A glutamate on one of the target's helices is the most distinctive residue of this site: the starting design meets it with an arginine, and further acids lie close by. The target is a TNase-like domain-containing protein, shown here as a sequence that may be one domain of it. The binder is a nanobody, a single antibody domain that makes contact through three loops, CDR1, CDR2 and CDR3.

Target sequence: MDLAQFDLQEAAGQGITVTLVHPITQETLVDDDGKKVTIKVLGKDSAKWSATAKKYDAKNANKYRNKKVPTAALENSLMNILAECTISWTNVIYDEKVLKCDSKNALMLYQNRGWVAEQVIEAAAERANYNLK

Starting design: QVQLQESGGGLVQAGGSLRLSCTYSGQISRYQKIGWFRQAPGKERETVATITIGYGTTQYADAVKGRFTISRDNAKDTVYLEMNSLKPEDTAVYYCASEVNFYSPTTYWNWGQGTQVTVSS

Backbone model:
């Protein structure tokens, strides 16, 4: 078995497309034209995710030094990591406007709609979603 | 840190059922996972099932799919493992664990003390 063919980091770097579902009914979210709402995110094993996580770990270590990092600070770090690791999305509408996919908008979306962030995080953490070739 | 207390272990005959409970206290994020793991004598500790606190997404080891169900009750700060159609090979110490550094690629677990499950033939 050639172990080089199982590069999880590279596969995670290709990204995972998440099709959003309603947080209560679990029905696929679609617009009036039947178009799905999707978000493409880097997998948790990707190099960029790891580097971004280390960046926020260092920020928290500096800010809190010898004190325990509060859960809220860790959640904020996660939202920023998700935003920086969001590649693209389709059909994301917020406040009646098509939301452009960039890190500022992704951060706003994830911070204000935690149920979206949860679906994206769960997909990014699941290695079965990676496209290993 | 999050403290975990397992309960519900015991002796049960093959084909029987058992429900394990894991009550947690302390600050836990909706983005963290809690999981059930097991370790049989002379074997490595293995994952049985995991669940996210917020959305409730579950994952199962192949050996328990269709027989075990993990669930959570956030009002009671409790995660359950419903074990049905138990087999002697399910005999193990069952551990509850909470995810640490829930955004890190490397997953670290905060472990409970464990509860014995013994399945007799």
């Amino acid at each position: 078995m050639d172990l080089a063919q199982f590069d999880l980091q590279e596969a995670a770097g290709q990204g995972i497309t998440v099709t959003l579902v309603h947080p209560i009914t679990q029905e696929t979210l679609v617009d009036d034209d039947g178009k799905k709402v999707t978000i493409k995110v880097l997998g948790k094993d990707s190099a960029k995710w790891s580097a971004t996580a280390k960046k926020y770990d260092a920020k928290n270590a500096n800010k809190y030094r010898n004190k325990k990092v509060p859960t809220a600070a860790l959640e904020n770090s996660l939202m920023n990591i998700l935003a920086e690791c969001t590649i693209s999305w389709t059909n994301v509408i917020y406040d009646e406007k098509v939301l452009k996919c960039d890190s500022k908008n992704a951060l706003m979306l994830y911070q204000n709609r935690g149920w979206v962030a949860e679906q994206v995080i769960e997909a990014a953490a699941e290695r079965a979603n990676y496209n290993l070739k | 840190q999050v403290q975990l207390q397992e309960s519900g272990g015991g002796l049960v005959q093959a084909g029987g059922s058992l429900r394990l409970s894991c009550t947690y206290s302390g600050q836990i994020s909706r983005y963290q996972k809690i999981g059930w793991f097991r370790q049989a004598p002379g074997k490595e500790r293995e994952t049985v099932a995991t669940i996210t606190i917020g959305y409730g997404t579950t994952q199962y080891a192949d050996a328990v799919k269709g027989r075990f169900t993990i669930s959570r009750d956030n009002a009671k700060d409790t995660v359950y493992l419903e074990m049905n159609s138990l087999k002697p090979e399910d005999t193990a110490v069952y551990y509850c664990a909470s995810e640490v550094n829930f955004y890190s690629p490397t997953t670290y677990w905060n472990w409970g003390q464990g509860t014995q499950v013994t399945v007799s033939s």

Both chains are numbered sequentially as shown, not by an antibody scheme. Nothing here was measured: structures and contacts are modelled, and each effect on binding is a computed judgment, taken from how a structure prediction model scored the interface.

The glutamate is E118. Target acids E75, E122 and E126 share its side of the site, and the greasy residues L74, L78, M79, I81 and I121 lie among them. Farther along come W49, A53 and D57, with K44 in a loop. In the starting design, CDR1 residue R30 forms a salt bridge with E118, and its neighbor Y31 rests on E75, L78, M79, E118 and I121. CDR2 residue Y55 also reaches E118, while CDR3 residues F102, Y103 and P105 cover the stretch from L74 and L78 to W49.

Each trial altered the best design so far, called the reference.

## Trial 1: positions 30, 31, 55 and 103

The substitutions were R to D at position 30 and Y to F at position 31, both in CDR1, Y to F at position 55 in CDR2, and Y to P at position 103 in CDR3. Together they made a poorer predicted binder, so the starting design remained the reference.

R30's salt bridge with E118 vanished, and D30 only grazed E75. F31 kept its neighbors and added A117. F55 lost its hydrogen bonds to Q26 and E118 but still touched E118. Y103 had bonded to W49 through its backbone and to D57, with broad contact around A53, L78 and I81; P103 kept only L74 and L78. One likely reason is charge, since an aspartate at position 30 faces acids, but the four changes cannot be separated.

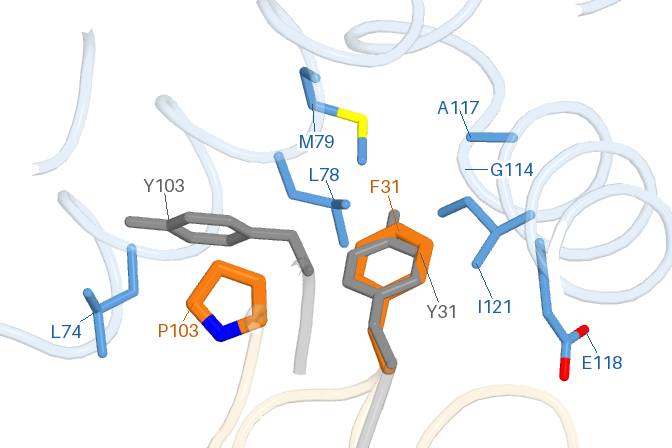
Close-up of Y31F and Y103P, with the old side chains in gray, the new ones in orange and target residues including L78, M79, E118 and I121 in blue. Throughout, dashed lines are the polar contacts of just the one model drawn; a bond that most other predictions lack is treated as absent in the text.

## Trial 2: positions 33 and 108

The substitutions were K to H at position 33 in CDR1 and Y to E at position 108 in CDR3. Computed binding went up, and the design carrying both became the new reference.

K33 had no steady contact with the target, and H33 did little more than brush E122. Position 108 touched nothing on the target before or after. Nearby, Y31 gave up I121 and gained A117. These small shifts do not account for the gain, and nothing here shows which substitution mattered.

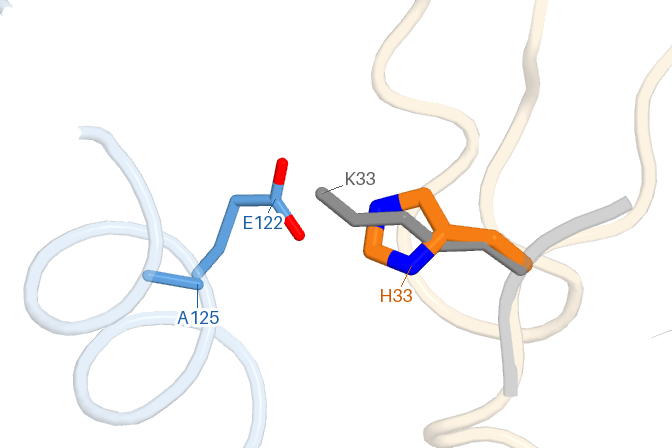
Close-up of K33H, with target residues E122 and A125.

## Trial 3: positions 55, 102, 103 and 104

The substitutions were Y to D at position 55 in CDR2, then F to Y at position 102, Y to K at position 103 and S to R at position 104, all in CDR3. The calculation disfavored this set by a wide margin, and the reference stayed as it was.

In the reference, Y55 held E118, F102 lay against L74, E75 and L78, and Y103 spanned W49 to I81 with a hydrogen bond to D57. The backbones of F102 and S104 both bonded to K44. The model could not place the variant reliably, so its new contacts are unknown. Replacing the aromatic Y103 with a charged lysine probably suited the greasy part of that surface poorly, though any of the four could have contributed.

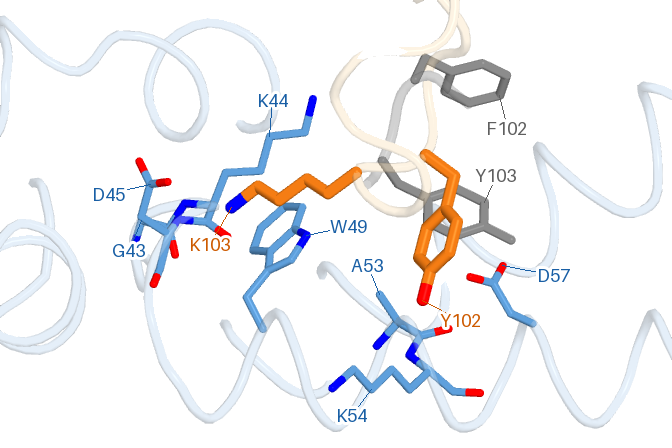
Close-up of Y103K and F102Y, the variant laid onto the earlier design's pose, with target residues including K44, W49, A53 and D57.

## Trial 4: positions 55, 99, 104 and 105

The substitutions were Y to I at position 55 in CDR2 and, in CDR3, E to Y at position 99, S to D at position 104 and P to G at position 105. This was a much poorer predicted binder, and the reference was kept.

Before the change, Y55 touched E118 and bonded to it through its backbone, E99 made slight contact with K44, S104 bonded to K44 through its backbone, and P105 sat against K44, W49 and S50. Again the model gave no dependable placement for the variant. The loss of P105's contact surface may have hurt, since glycine has no side chain to replace it, but the blame cannot be assigned.

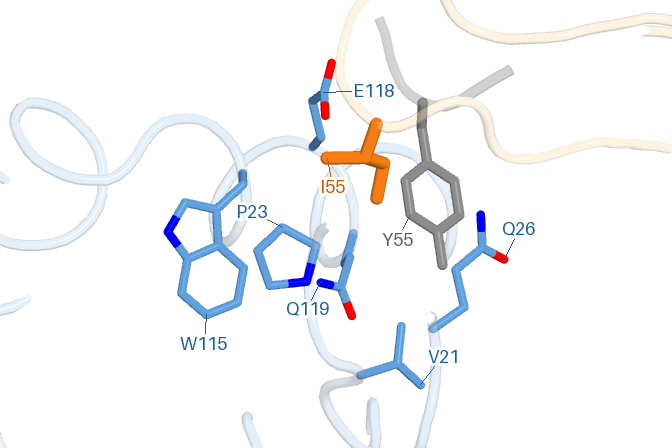
Close-up of Y55I, with target residues including P23, Q26, W115 and E118.

## Trial 5: position 55

The single substitution was Y to F at position 55 in CDR2. It was favored by the calculation, a plain predicted gain, and F55 entered the reference.

The backbone hydrogen bond to E118 survived, and the new ring touched P23 and Q119 as well as E118. The change removed only a hydroxyl, so the gain may reflect a less polar ring settling against P23. Here the substitution stood alone, so the predicted gain belongs to it.

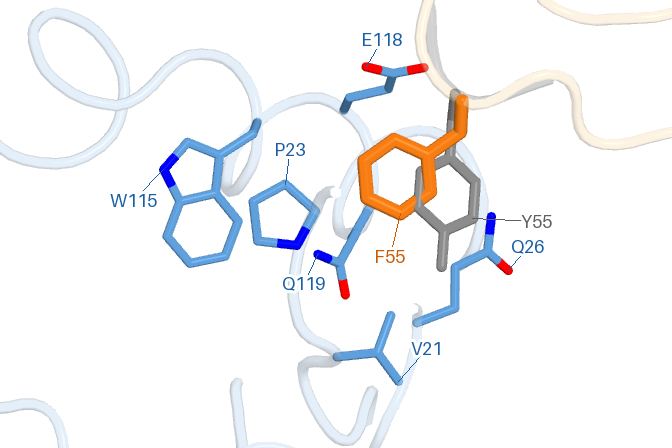
Close-up of Y55F, with target residues including P23, Q26, E118 and Q119.

## Trial 6: position 58

The substitution was T to A at position 58 in CDR2. Computed binding was essentially unchanged, and the reference kept its threonine.

Neither side chain had a steady contact with the target. That fits the flat result: trimming a residue that does not meet the target had little to disturb.

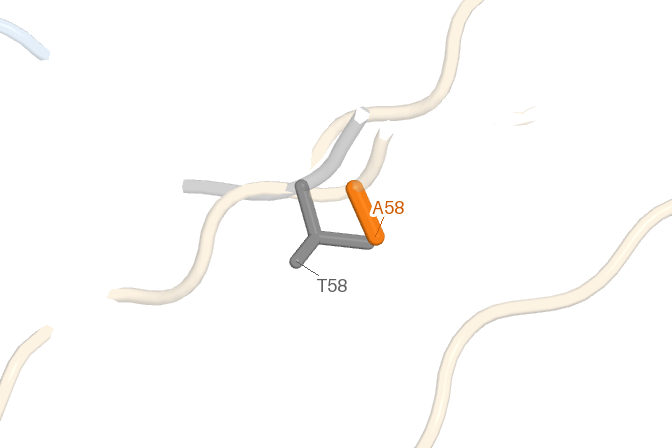
Close-up of T58A, with no target residue near enough to be drawn.

## Trial 7: position 30

The substitution was R to W at position 30 in CDR1. It brought a large predicted loss, and R30 stayed in the reference.

The arginine's salt bridge with E118 was gone, and W30 lay against M79 instead. The surroundings loosened too: Y31 lost A117, F55 lost P23 and F102 lost E75. The likely reason is charge, because tryptophan offers bulk but no positive group to answer E118.

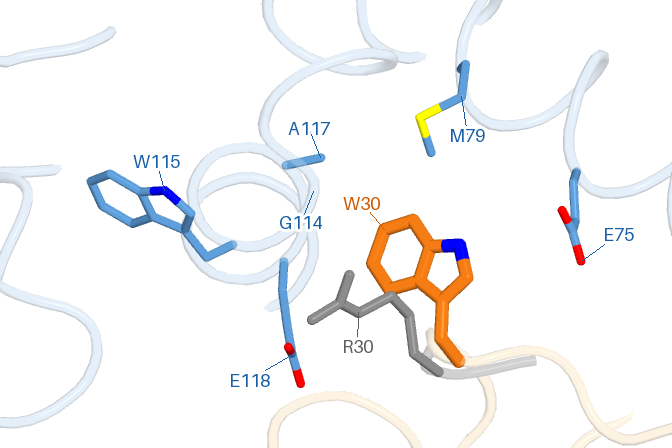
Close-up of R30W, with target residues including E75, M79, W115 and E118.

## Trial 8: positions 29, 52, 57 and 102

The substitutions were S to F at position 29 in CDR1, T to L at position 52 and T to D at position 57 in CDR2, and F to R at position 102 in CDR3. Computed binding fell sharply, and none of the four was carried forward.

S29 had bonded to E75; F29 moved onto T71 and L74. L52 pressed against E118, and D57 placed a second negative charge near that same glutamate. R102 kept the backbone bond to K44 and gained a salt bridge with E118, but gave up L74 and E75. R30 picked up a salt bridge with E75, while Y31 lost E118 and H33 lost its hydrogen bond to E122. Like charges at D57 and E118 are a plausible part of the loss, and the new salt bridges evidently did not make up for the whole set.

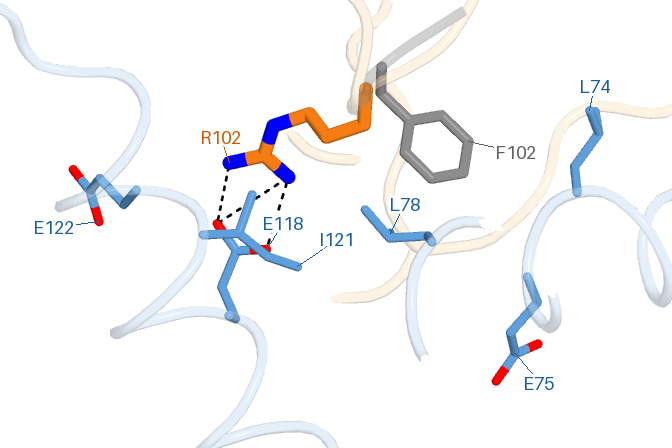
Close-up of F102R, with target residues including L74, L78, E118 and I121.

## Trial 9: position 106

The substitution was T to V at position 106 in CDR3. The calculation saw no real difference, and the threonine stayed in the reference.

Position 106 had no steady contact with the target in either form. Exchanging a hydroxyl for a methyl there left the modelled interface with nothing evident to gain or lose.

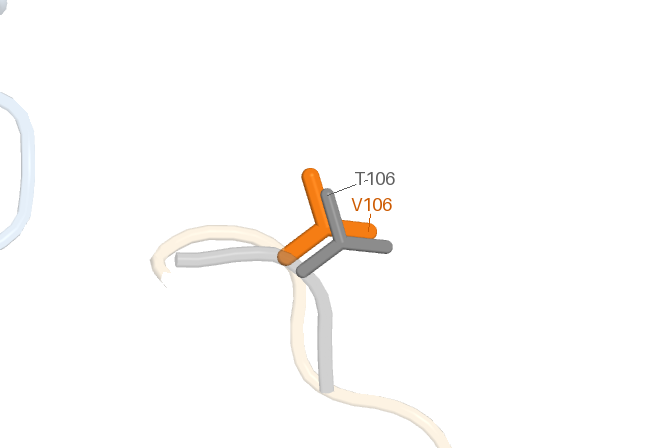
Close-up of T106V, with no target residue near enough to be drawn.

## Trial 10: positions 32, 33, 55 and 106

The substitutions were Q to S at position 32 and H to K at position 33 in CDR1, F to G at position 55 in CDR2, and T to V at position 106 in CDR3. The combination was a better predicted binder, and all four entered the reference. Position 33 thereby returned to the lysine of the starting design.

On contacts alone this is hard to explain. H33 had bonded to E122, and K33 did not. F55 had covered P23, E118 and Q119, whereas G55 merely skimmed E118 and E122. Positions 32 and 106 met nothing steadily. The visible gain was a hydrogen bond from T57 to E122. V106 had been neutral alone, but the other three changes cannot be told apart.

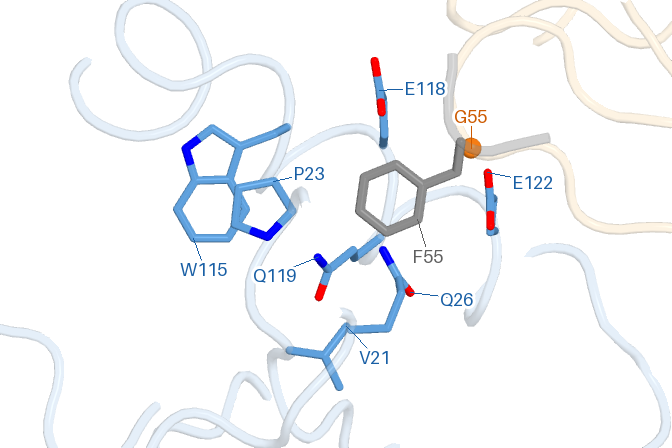
Close-up of F55G, with target residues including P23, E118, Q119 and E122.

## Trial 11: positions 54 and 103

The substitutions were G to I at position 54 in CDR2 and Y to F at position 103 in CDR3. This pair was strongly disfavored by the calculation, and the reference did not change.

I54 came to rest on E118, which G54 had scarcely met. F103 kept the backbone bond to W49 and all the contact around A53, L78 and I81, but lost the hydrogen bond to D57. E99 gained a salt bridge with K44, Y31 exchanged A117 for I121, and R30 lost G114. The missing hydroxyl at position 103 may explain part of the drop, though I54 could be equally responsible.

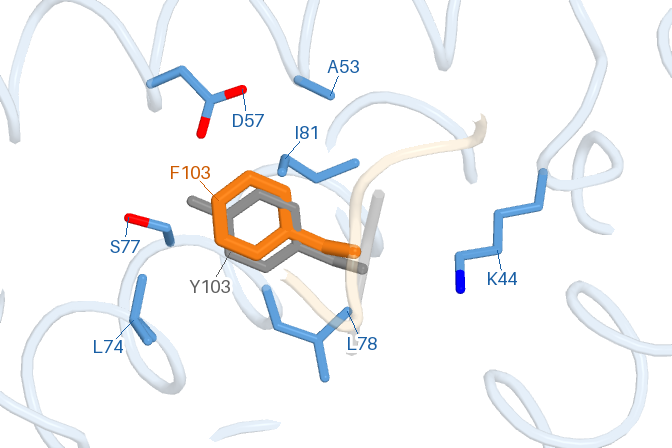
Close-up of Y103F, with target residues including A53, D57, L78 and I81.

## Trial 12: position 102

The substitution was F to G at position 102 in CDR3. Computed binding went down, and F102 was retained.

The backbone hydrogen bond to K44 remained, but the contact with L74, E75 and L78 disappeared with the side chain. N101 shifted onto L74 and lost its hydrogen bond to D57, and S104 lost its backbone bond to K44. The simplest inference is that the greasy ring was doing useful work against the two leucines.

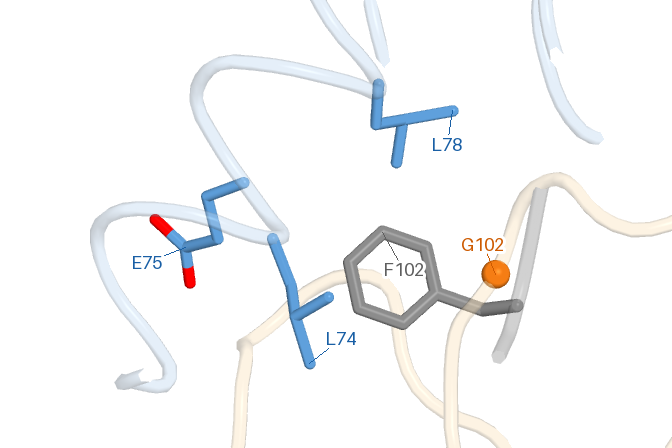
Close-up of F102G, with target residues L74, E75 and L78.

## Trial 13: positions 31 and 55

The substitutions were Y to H at position 31 in CDR1 and G to P at position 55 in CDR2. Together they gave a predicted loss, and the reference stood.

Y31 had touched E75, L78, M79, A117 and E118; H31 kept only L78. P55 leaned on E118 and E122 more firmly than G55 had, and R30 lost G114. The smaller, more polar histidine probably covers this mixed surface less well, but the proline may share the blame.

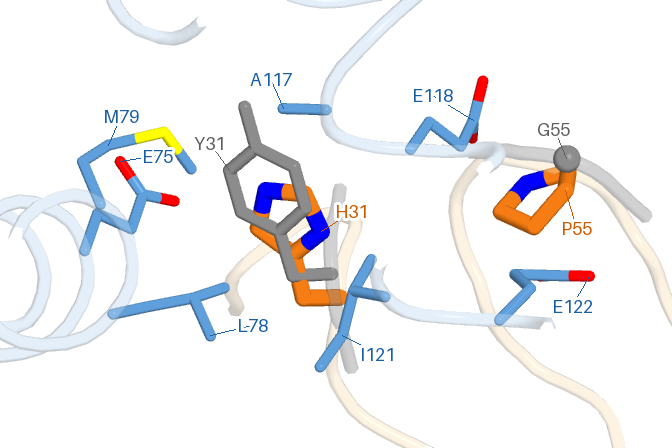
Close-up of Y31H and G55P, with target residues including L78, M79, E118 and E122.

## Trial 14: position 102

The substitution was F to Y at position 102 in CDR3. It made a poorer predicted binder, and the phenylalanine was kept.

Y102 held the backbone bond to K44, and its side chain gained a hydrogen bond to the backbone of E75. In exchange it lost its contact with L74 and the side of E75, keeping L78. The added hydroxyl probably sits less comfortably than a plain ring beside leucines, and the new hydrogen bond did not repay the difference.

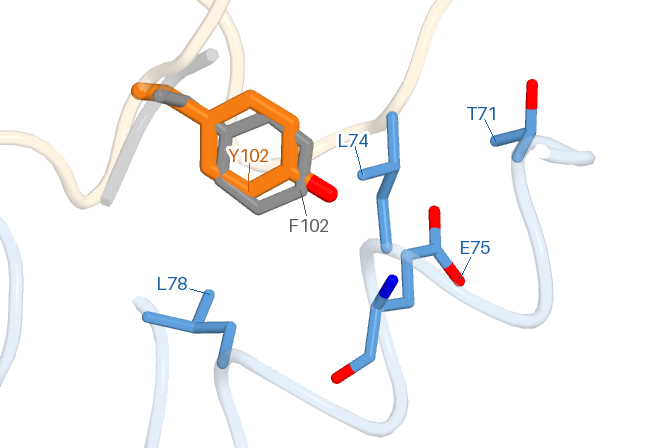
Close-up of F102Y, with target residues T71, L74, E75 and L78.

## Trial 15: positions 30 and 52

The substitutions were R to Y at position 30 in CDR1 and T to K at position 52 in CDR2. The predicted loss was large, and neither was adopted.

Y30 made a hydrogen bond to E118 and a backbone one to E75, but the salt bridge was gone. T52 had bonded to E122; K52, despite its positive charge, only skirted E118 and E122. T57 and Q59 also lost their hydrogen bonds to E122 and E126. Losing the positive charge at position 30 is the likeliest reason, with an unknown share due to K52.

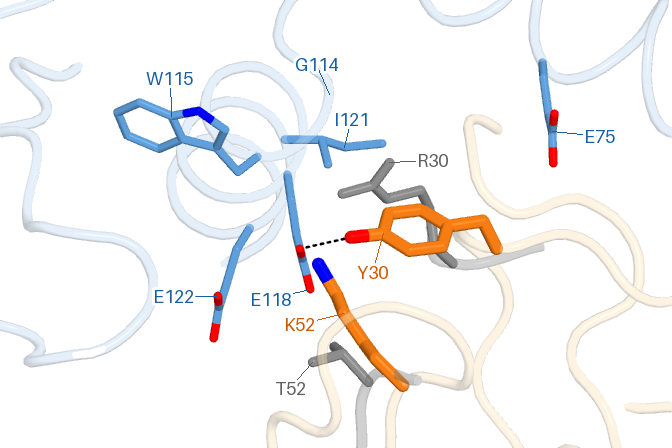
Close-up of R30Y and T52K, with target residues including E75, W115, E118 and E122.

## Trial 16: positions 27 and 30

The substitutions were Q to H at position 27 and R to W at position 30, both in CDR1. Computed binding dropped steeply, and the reference was left unchanged.

H27 rested on T71 just as Q27 had. W30 touched E118 and formed a hydrogen bond to it, yet replaced neither the salt bridge nor the contact with G114. As in trial 7, the missing positive charge is the probable cause.

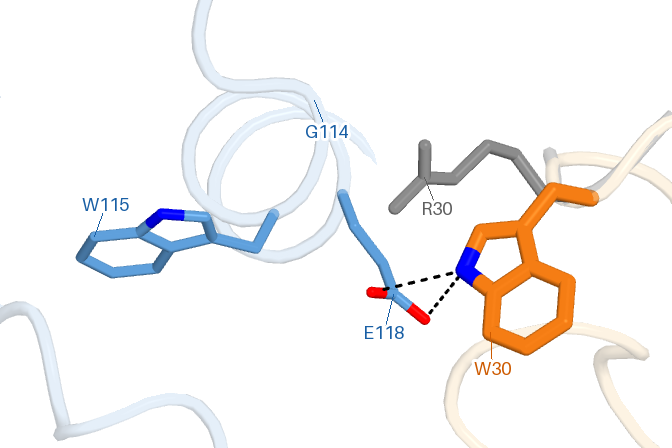
Close-up of R30W, with target residues G114, W115 and E118.

## The best design and what this target wants

The overall best was the design from trial 10, predicted to bind far better than the start. It differs from the start by Q32S, Y55G, T106V and Y108E.

Final design: QVQLQESGGGLVQAGGSLRLSCTYSGQISRYSKIGWFRQAPGKERETVATITIGGGTTQYADAVKGRFTISRDNAKDTVYLEMNSLKPEDTAVYYCASEVNFYSPVTEWNWGQGTQVTVSS

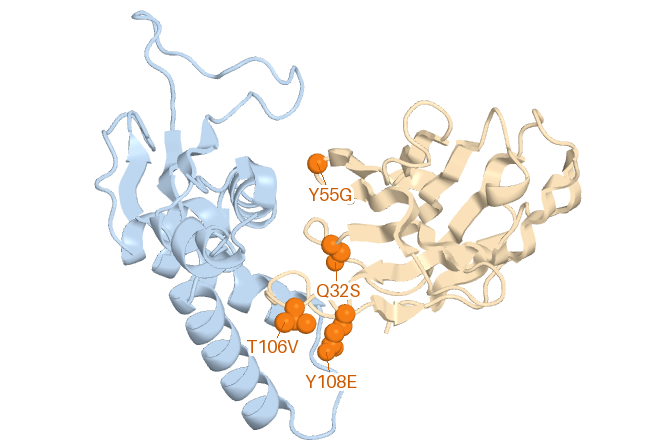
The whole final complex, target in pale blue and binder in pale orange, with the side chains that differ from the start as orange spheres.

The predictions favor a positive charge facing E118. R30 is the clearest case: tryptophan alone was costly, and aspartate, tyrosine and a second tryptophan all appeared in losing sets. A hydrogen bond to E118 did not stand in for the salt bridge.

Position 102 wants a greasy aromatic ring over L74 and L78. Glycine and tyrosine each lost there on their own, and arginine lost in company.

Position 103 appears to want tyrosine, which combines broad contact with a hydrogen bond to D57. Proline, lysine and phenylalanine all came with losses, but never alone. Y31 likewise seems worth keeping for its spread from L78 to E118, on similarly mixed evidence. The small polar residues S29, T52, T57 and Q59 offer hydrogen bonds to E75, E122 and E126, and sets that altered the first three did badly; Q59 itself was never changed.

Position 55 is more forgiving. Phenylalanine beat tyrosine directly, and glycine belonged to a winning set, while aspartate, isoleucine and proline appeared only in losing ones. Positions 58 and 106, away from the target, made no difference when changed alone.

What to avoid, then, is removing the positive charge at position 30 or the plain ring at position 102. Adding acids beside E118 also looks unwise, though that was seen only in mixed sets.